The surface this nanobody covers is made mostly of β-strands, with a neighbouring loop and polar side chains set among hydrophobic ones. It belongs to a bacterial DUF2442 domain-containing protein. All structures and outcomes here are computer predictions, with binding judged by how a model scores the interface, and none is measured.

Target sequence: MNPRVKFVNPTNNYQLMLEFTNGEWGVYDCKHLLNDGAYQAWRDIDYFRQVTVADGTLKWPQQQTINPDTLYLDSHKQ

Starting nanobody sequence: QVQLQESGGGVVGPGGSLRLACAFSGRIDSRYFMAWFRQTPGEERDFVAAIRWSSGTASYGDFVEGRFTITRDNAKNTVNLQMNFLKPEDTADYYCAAFLRRPSGNAENYWGQGTQVTVSS

Predicted starting complex, target first:
Amino acid sequence: MNPRVKFVNPTNNYQLMLEFTNGEWGVYDCKHLLNDGAYQAWRDIDYFRQVTVADGTLKWPQQQTINPDTLYLDSHKQ
Amino acid sequence: QVQLQESGGGVVGPGGSLRLACAFSGRIDSRYFMAWFRQTPGEERDFVAAIRWSSGTASYGDFVEGRFTITRDNAKNTVNLQMNFLKPEDTADYYCAAFLRRPSGNAENYWGQGTQVTVSS
Repeated sequence: MNPRVKFVNPTNNYQLMLEFTNGEWGVYDCKHLLNDGAYQAWRDIDYFRQVTVADGTLKWPQQQTINPDTLYLDSHKQ
Repeated sequence: QVQLQESGGGVVGPGGSLRLACAFSGRIDSRYFMAWFRQTPGEERDFVAAIRWSSGTASYGDFVEGRFTITRDNAKNTVNLQMNFLKPEDTADYYCAAFLRRPSGNAENYWGQGTQVTVSS
């Protein structure tokens, strides 16, 4: 099972600093998702920044989420 | 509470180098990440580099392309950004930041005042 996110710090440029349960950390860049209809609410940056950690991944108030395995595998980790 | 002060900005020709420093006061420990961001007029702050204080591991923005290095100095309470092979598009205000992890999964964010880097053609 891939590590799950346990900490998120959103930035003002659609980037997320993340820490995972195994102690790895990194940056996930969400800019590529801005043109996806499922994430159009993110075009309001103040809405984007309302992200929280929930259920081993990230959730936004309107129930947008990122697949937890995709989140781990696609983050630029250290 | 953490207070941050950047230094080392200035004017340099293309291909040149600069070393930015961020001195901080207050208690920095394993809960902290230290970071550099940059901002051009009319744009949001863009991620340059971050370092986990406890391990010294670092992450960089895509535009860095191996040209910048973030380092920490525990003895001096500083975090540094070595910038090499500077390009005109690197012209910006550079901000030091400290991010305190909270158990809630949120961060408490502290920012410096910024230092201007200008790469003239």

Numbering runs sequentially along each chain, without an antibody numbering scheme. Every edit is in the nanobody, whose binding loops are CDR1, CDR2 and CDR3. Each candidate is compared with the parent sequence, the best design up to that point.

What does Asn109Gln, in CDR3, do to the starting design?

Result: The candidate comes out ahead in the prediction and becomes the parent sequence. Asn109 only grazes target Asn9, whereas Gln109 hydrogen-bonds to target Arg49 and the backbone of target Pro10. The extra methylene probably brings the amide within reach of these partners. Elsewhere, the binder's Phe33 and Phe37 gain packing against target Asn9 and Met17, respectively, and its Phe47 backbone bonds to target Gln15.

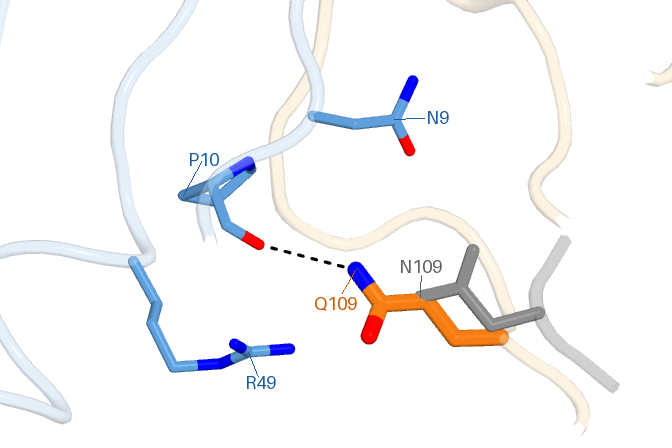
Asn109Gln beside target Asn9, Pro10 and Arg49, with the old side chain gray, the new one orange and the target's residues blue. Here and below, any dashes link polar atoms that lie close in one sampled model; the description keeps to bonds found in a majority of the models.

How does Gly105Leu, also in CDR3, compare?

Result: It ranks far lower, and the parent sequence stays. Gly105 makes a backbone-to-backbone hydrogen bond with target Val51, but with leucine the model cannot place the nanobody confidently. Glycine has no side chain and can adopt unusual backbone angles, either of which may let the loop lie so close to the target.

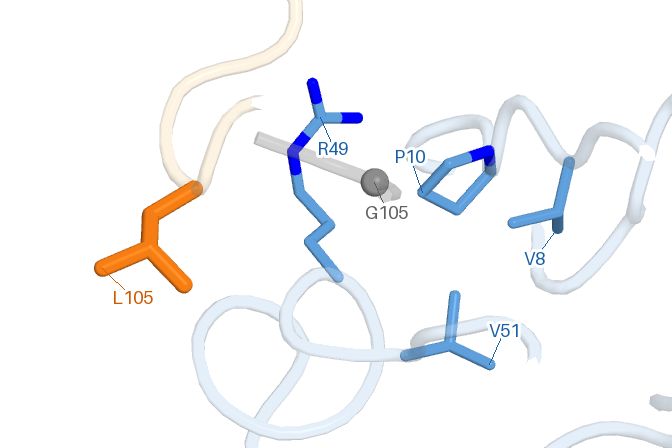
Gly105Leu, laid onto the parent's pose, near target Val8, Pro10, Arg49 and Val51.

What follows from combining Phe33Val in CDR1 with Gly105Ala?

Result: A large predicted loss, so neither edit is kept. In the parent, Phe33 rests against target Asn9, Met17 and Trp25, and Gly105 bonds to target Val51. The candidate has no reliable pose. Valine may be too small to replace the ring, or even a methyl may crowd position 105, but the effects cannot be separated.

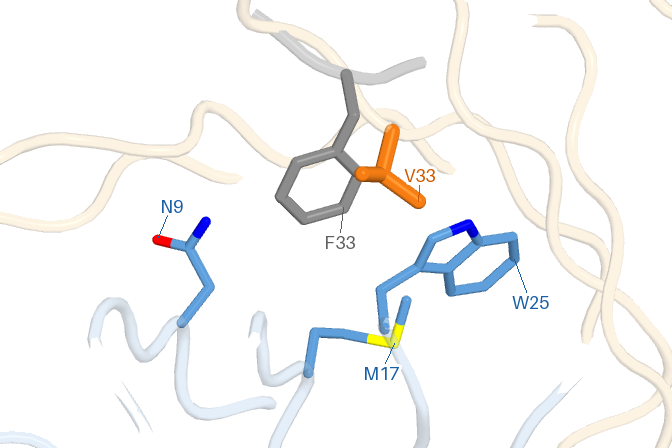
Phe33Val with target Asn9, Met17 and Trp25.

How does the design respond to Phe33His together with Leu100Tyr in CDR3?

Result: The pair is far inferior by the score and is dropped. No dependable complex emerges to replace the packing of Phe33 or the backbone hydrogen bond from Leu100 to target Asn9. Histidine is smaller and more polar than phenylalanine, which may suit the target's methionine and tryptophan poorly. The bulkier tyrosine could equally be disturbing CDR3.

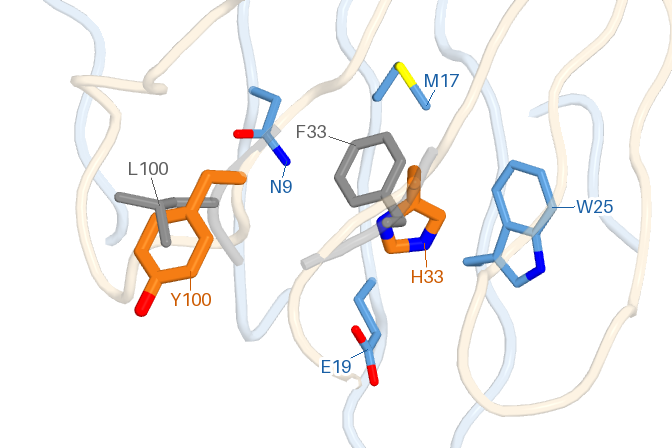
Phe33His and Leu100Tyr with target Asn9, Met17, Glu19 and Trp25.

Where does Ser104Leu, in CDR3, rank?

Result: It comes out behind in the prediction and is discarded. Ser104 brushes target Val8, Val51 and Thr52, while leucine makes no lasting contact, so its hydrophobic bulk apparently finds nothing to fill. The wider interface shifts too. Among other changes, binder Asp46 gains a salt bridge to target Lys31, while binder Phe33 and Phe37 lose their packing on target Asn9 and Met17.

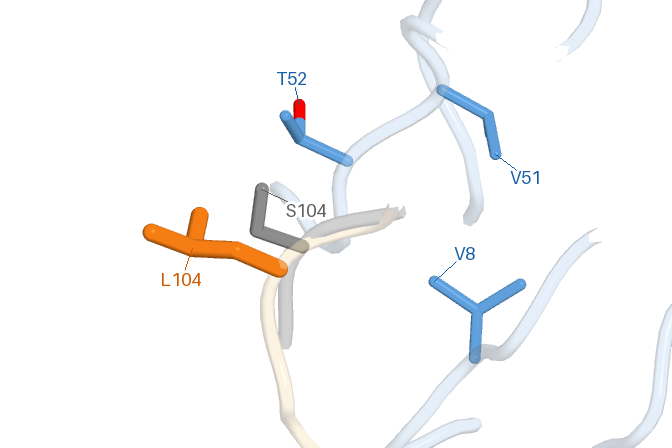
Ser104Leu with target Val8, Val51 and Thr52.

What is the effect of Ala50Phe in CDR2?

Result: The edit is expected to reduce affinity sharply and is not retained. Ala50 sits against target Trp25, and phenylalanine leaves the pose uncertain. Aromatic rings often pack well together, but the methyl group probably already fills the available space.

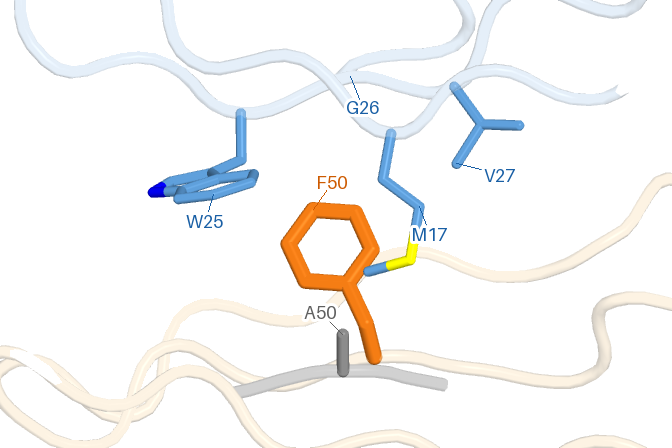
Ala50Phe with target Met17, Trp25, Gly26 and Val27.

How do Thr57Ser and Ser59Asn, both in CDR2, fare together?

Result: The candidate ranks higher, and both edits enter the parent sequence. Thr57 has only slight contact with target Trp25, whereas Ser57 hydrogen-bonds to it. Ser59 simply lies against that tryptophan, while Asn59 packs against target Trp25 and Gln78 and hydrogen-bonds to the backbone of both. These polar contacts plausibly outweigh some packing lost by binder Phe33, Phe37 and Phe47, although this comparison cannot credit either edit alone.

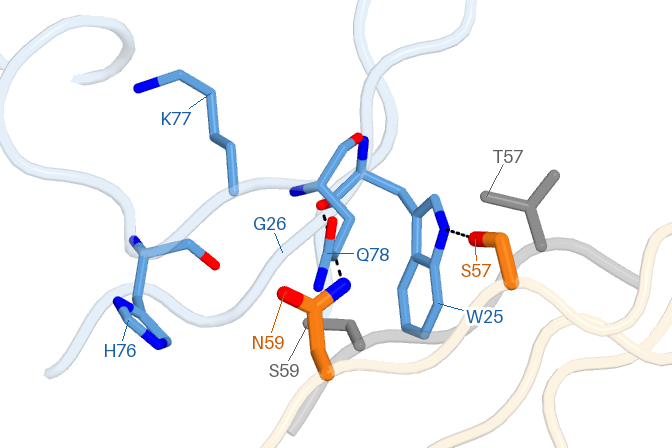
Ser59Asn and Thr57Ser with target Trp25, Gly26, His76, Lys77 and Gln78.

What happens with Ser57Trp and Ser104Tyr?

Result: This candidate falls far behind in the prediction, leaving the parent unchanged. Ser57 bonds to target Trp25 and Ser104 skims target Val8, Val51 and Thr52, but with both replaced the model settles on no convincing arrangement. Either large ring could be hard to accommodate where a small hydroxyl side chain fits.

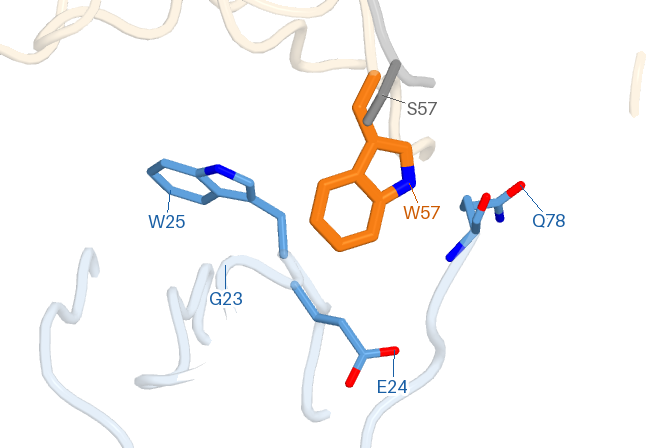
Ser57Trp with target Gly23, Glu24, Trp25 and Gln78.

What does the reversal Gln109Asn do in this parent?

Result: It is inferior by the score, so glutamine stays. Here Gln109 packs against target Asn9 and hydrogen-bonds to it and to the backbone of target Pro10. Asparagine retains only a glancing contact with target Asn9, consistent with the shorter side chain reaching these partners less easily.

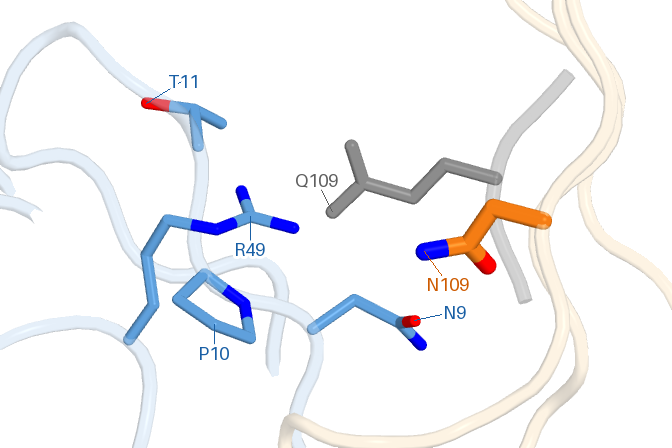
Gln109Asn with target Asn9, Pro10, Thr11 and Arg49.

How does Ala50Ile perform alongside Gly105Arg?

Result: The predicted loss is large, and both edits are set aside. The parent's Ala50 packs against target Trp25 and its Gly105 bonds to target Val51, while the candidate cannot be positioned with confidence. Both edits add bulk where enlargement alone has already ranked far lower, so crowding is plausible at either site.

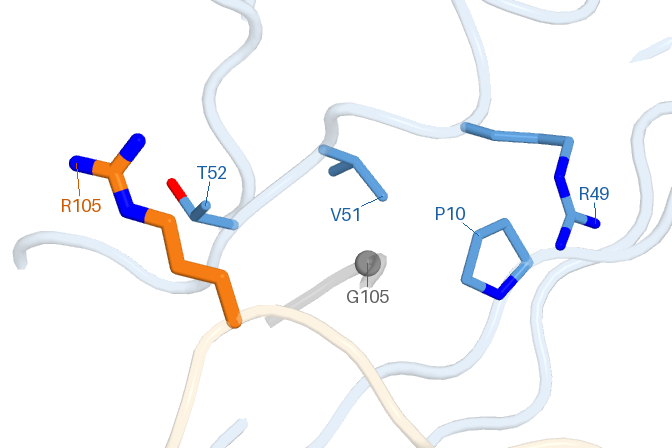
Gly105Arg, laid onto the parent's pose, near target Pro10, Arg49, Val51 and Thr52.

What does Phe33Trp, in CDR1, bring?

Result: It is expected to enhance affinity and is carried forward. Phe33 covers target Met17 and Trp25. Tryptophan keeps these contacts and extends to target Leu18 and Glu19, so its broader ring probably covers more of the strand surface. The earlier valine and histidine candidates fit a preference for a large aromatic residue, though each carried a second edit.

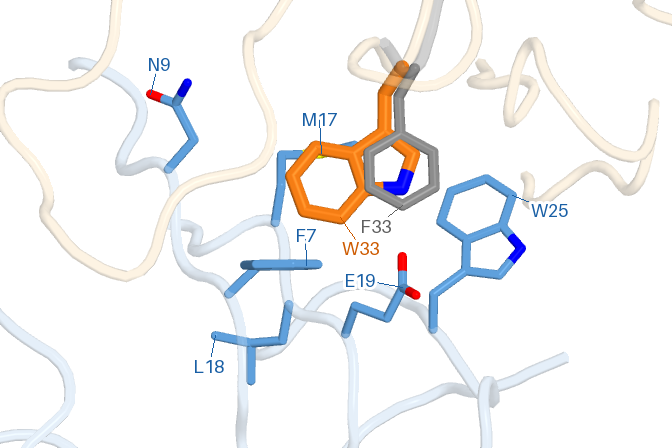
Phe33Trp with target Phe7, Asn9, Met17, Leu18, Glu19 and Trp25.

With Trp33 in place, how does Gln109Asn compare?

Result: The two rank about level, and the parent keeps Gln109. Asparagine gives up the packing on target Asn9 and the bond to target Pro10, but this time preserves a hydrogen bond to target Asn9. Binder Glu108 loses its backbone bond to that residue, while binder Trp33 gains contact with it and binder Phe37 and Arg45 engage target Asn12. These shifts may compensate, which suggests that glutamine's advantage depends on the surrounding sequence.

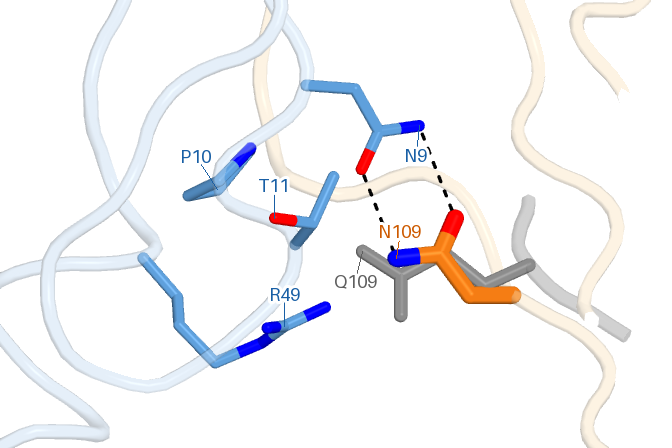
Gln109Asn in the Trp33 design, with target Asn9, Pro10, Thr11 and Arg49.

What comes of Ala58Glu in CDR2?

Result: The candidate is far inferior by the score and is not adopted. The backbone of Ala58 hydrogen-bonds to target Gln78, whereas Glu58 merely grazes target Trp25. Binder Asp46 also loses its bond to target Gln15. Glutamate's size or charge may unsettle the loop, but the contacts do not show why a side-chain change breaks this backbone bond.

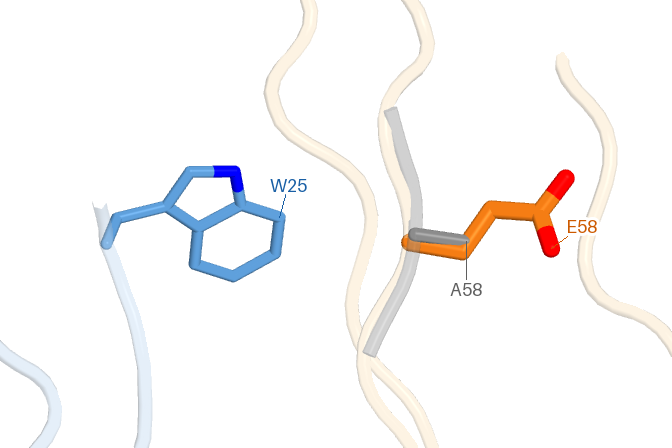
Ala58Glu with target Trp25.

How does Asn59Ser fare, with Ser57 left as it is?

Result: It ranks lower, so Asn59 remains. Serine still touches target Trp25 and Gln78 but lacks asparagine's hydrogen bond to the backbone of target Trp25. A new bond from binder Asp62 to target His76 apparently does not make up for it. This isolates a benefit of Asn59, probably from its amide, while the contribution of Thr57Ser remains unknown.

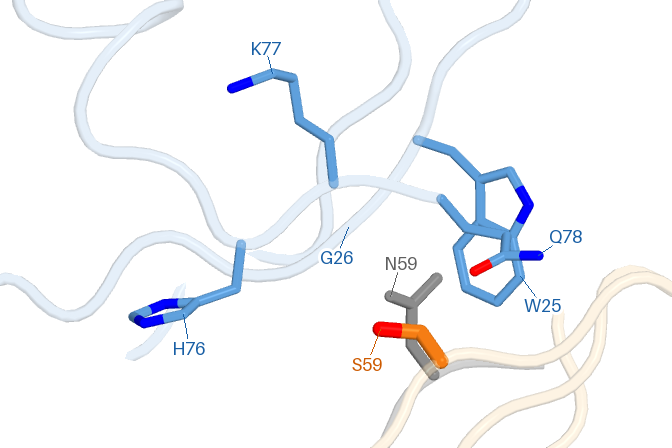
Asn59Ser with target Trp25, Gly26, His76, Lys77 and Gln78.

What is predicted for Ser57Arg?

Result: The candidate comes out well behind, and serine is retained. The hydrogen bond from Ser57 to target Trp25 disappears, and arginine only brushes target Glu24 and Trp25. No salt bridge forms despite the nearby acid. The position seems to suit a short hydroxyl side chain, as the earlier candidate containing Trp57 also suggests.

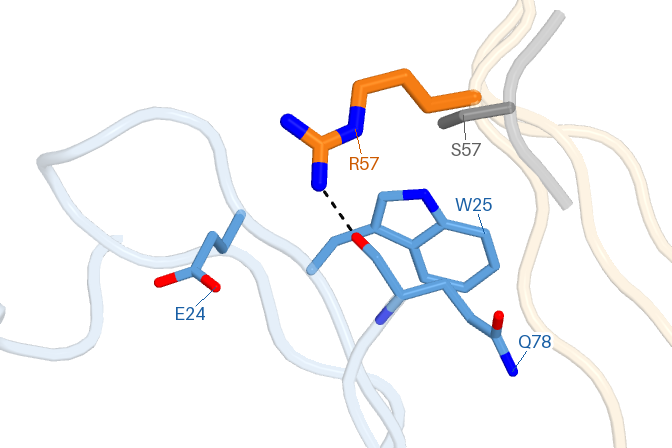
Ser57Arg with target Glu24, Trp25 and Gln78.

How does Phe99Ile, in CDR3, affect the design?

Result: It is expected to reduce affinity and is left out. Phe99 spans target Asn9, Thr11 and Met17, while isoleucine no longer reaches the threonine. The backbones of binder Leu100 and Arg102 lose their bonds to target Asn9 and Val8, and binder Pro103 leaves target Phe7. Although some contacts form, including a backbone bond from binder Gly105 to target Val8, the ring probably helps hold CDR3 in line with the target strand.

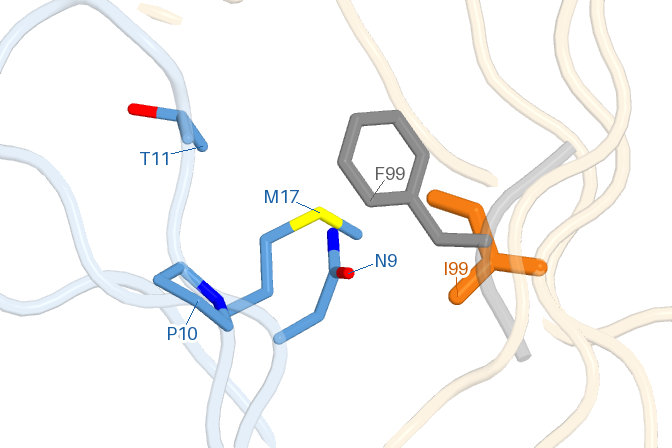
Phe99Ile with target Asn9, Pro10, Thr11 and Met17.

What does Arg101Glu, in CDR3, do?

Result: It gives a large predicted loss, and the parent sequence stands. Arg101 lies against target Phe7 and forms a salt bridge with target Glu19. With glutamate, no trustworthy pose is found. Reversing the charge probably turns that attraction into repulsion, and the shorter side chain may also pack less well.

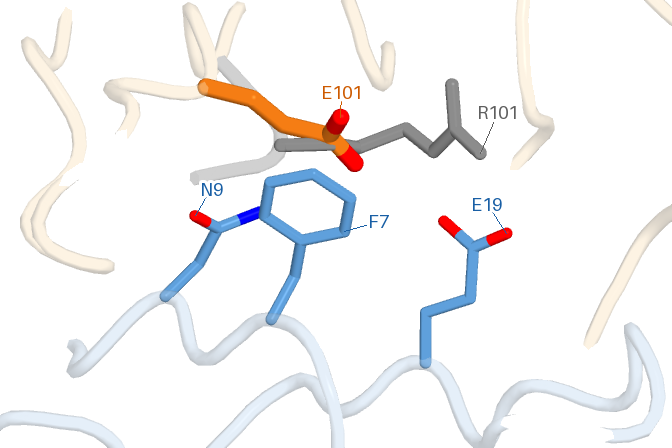
Arg101Glu with target Phe7, Asn9 and Glu19.

The best design overall carries Phe33Trp, Thr57Ser, Ser59Asn and Asn109Gln. It ranks far above the starting nanobody in the prediction, and its interface is modelled with confidence.

Final nanobody sequence: QVQLQESGGGVVGPGGSLRLACAFSGRIDSRYWMAWFRQTPGEERDFVAAIRWSSGSANYGDFVEGRFTITRDNAKNTVNLQMNFLKPEDTADYYCAAFLRRPSGNAEQYWGQGTQVTVSS

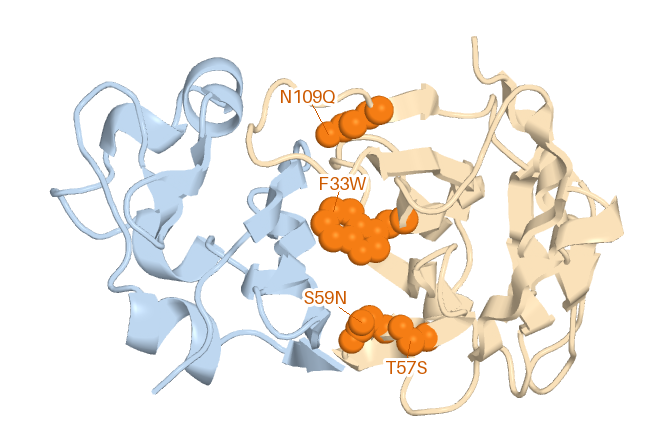
The whole final complex, with the target pale blue, the binder pale orange and side chains that differ from the start shown as orange spheres.

For this target, the predictions favor broad aromatic side chains over Met17 and its neighbours, supplied by binder Trp33 and Phe99. Around target Trp25 they favor compact binder residues: Ala50 for packing, Ser57 and Asn59 for hydrogen bonds, and Ala58 with its backbone bonded to target Gln78. Target Glu19 is met by positive charge from binder Arg101 and Arg52, though only the former is tested.

In CDR3, the predictions favor preserving the backbone bonds to target Val8, Asn9, Val51 and Val53, with a small residue at binder position 104 and glycine at 105. An amide at binder position 109 serves target Asn9, with glutamine ahead of or level with asparagine depending on context. They disfavor added bulk at binder positions 50, 57, 104 and 105, glutamate at 58 or 101, and replacing the aromatic ring at 99 with a smaller, branched side chain.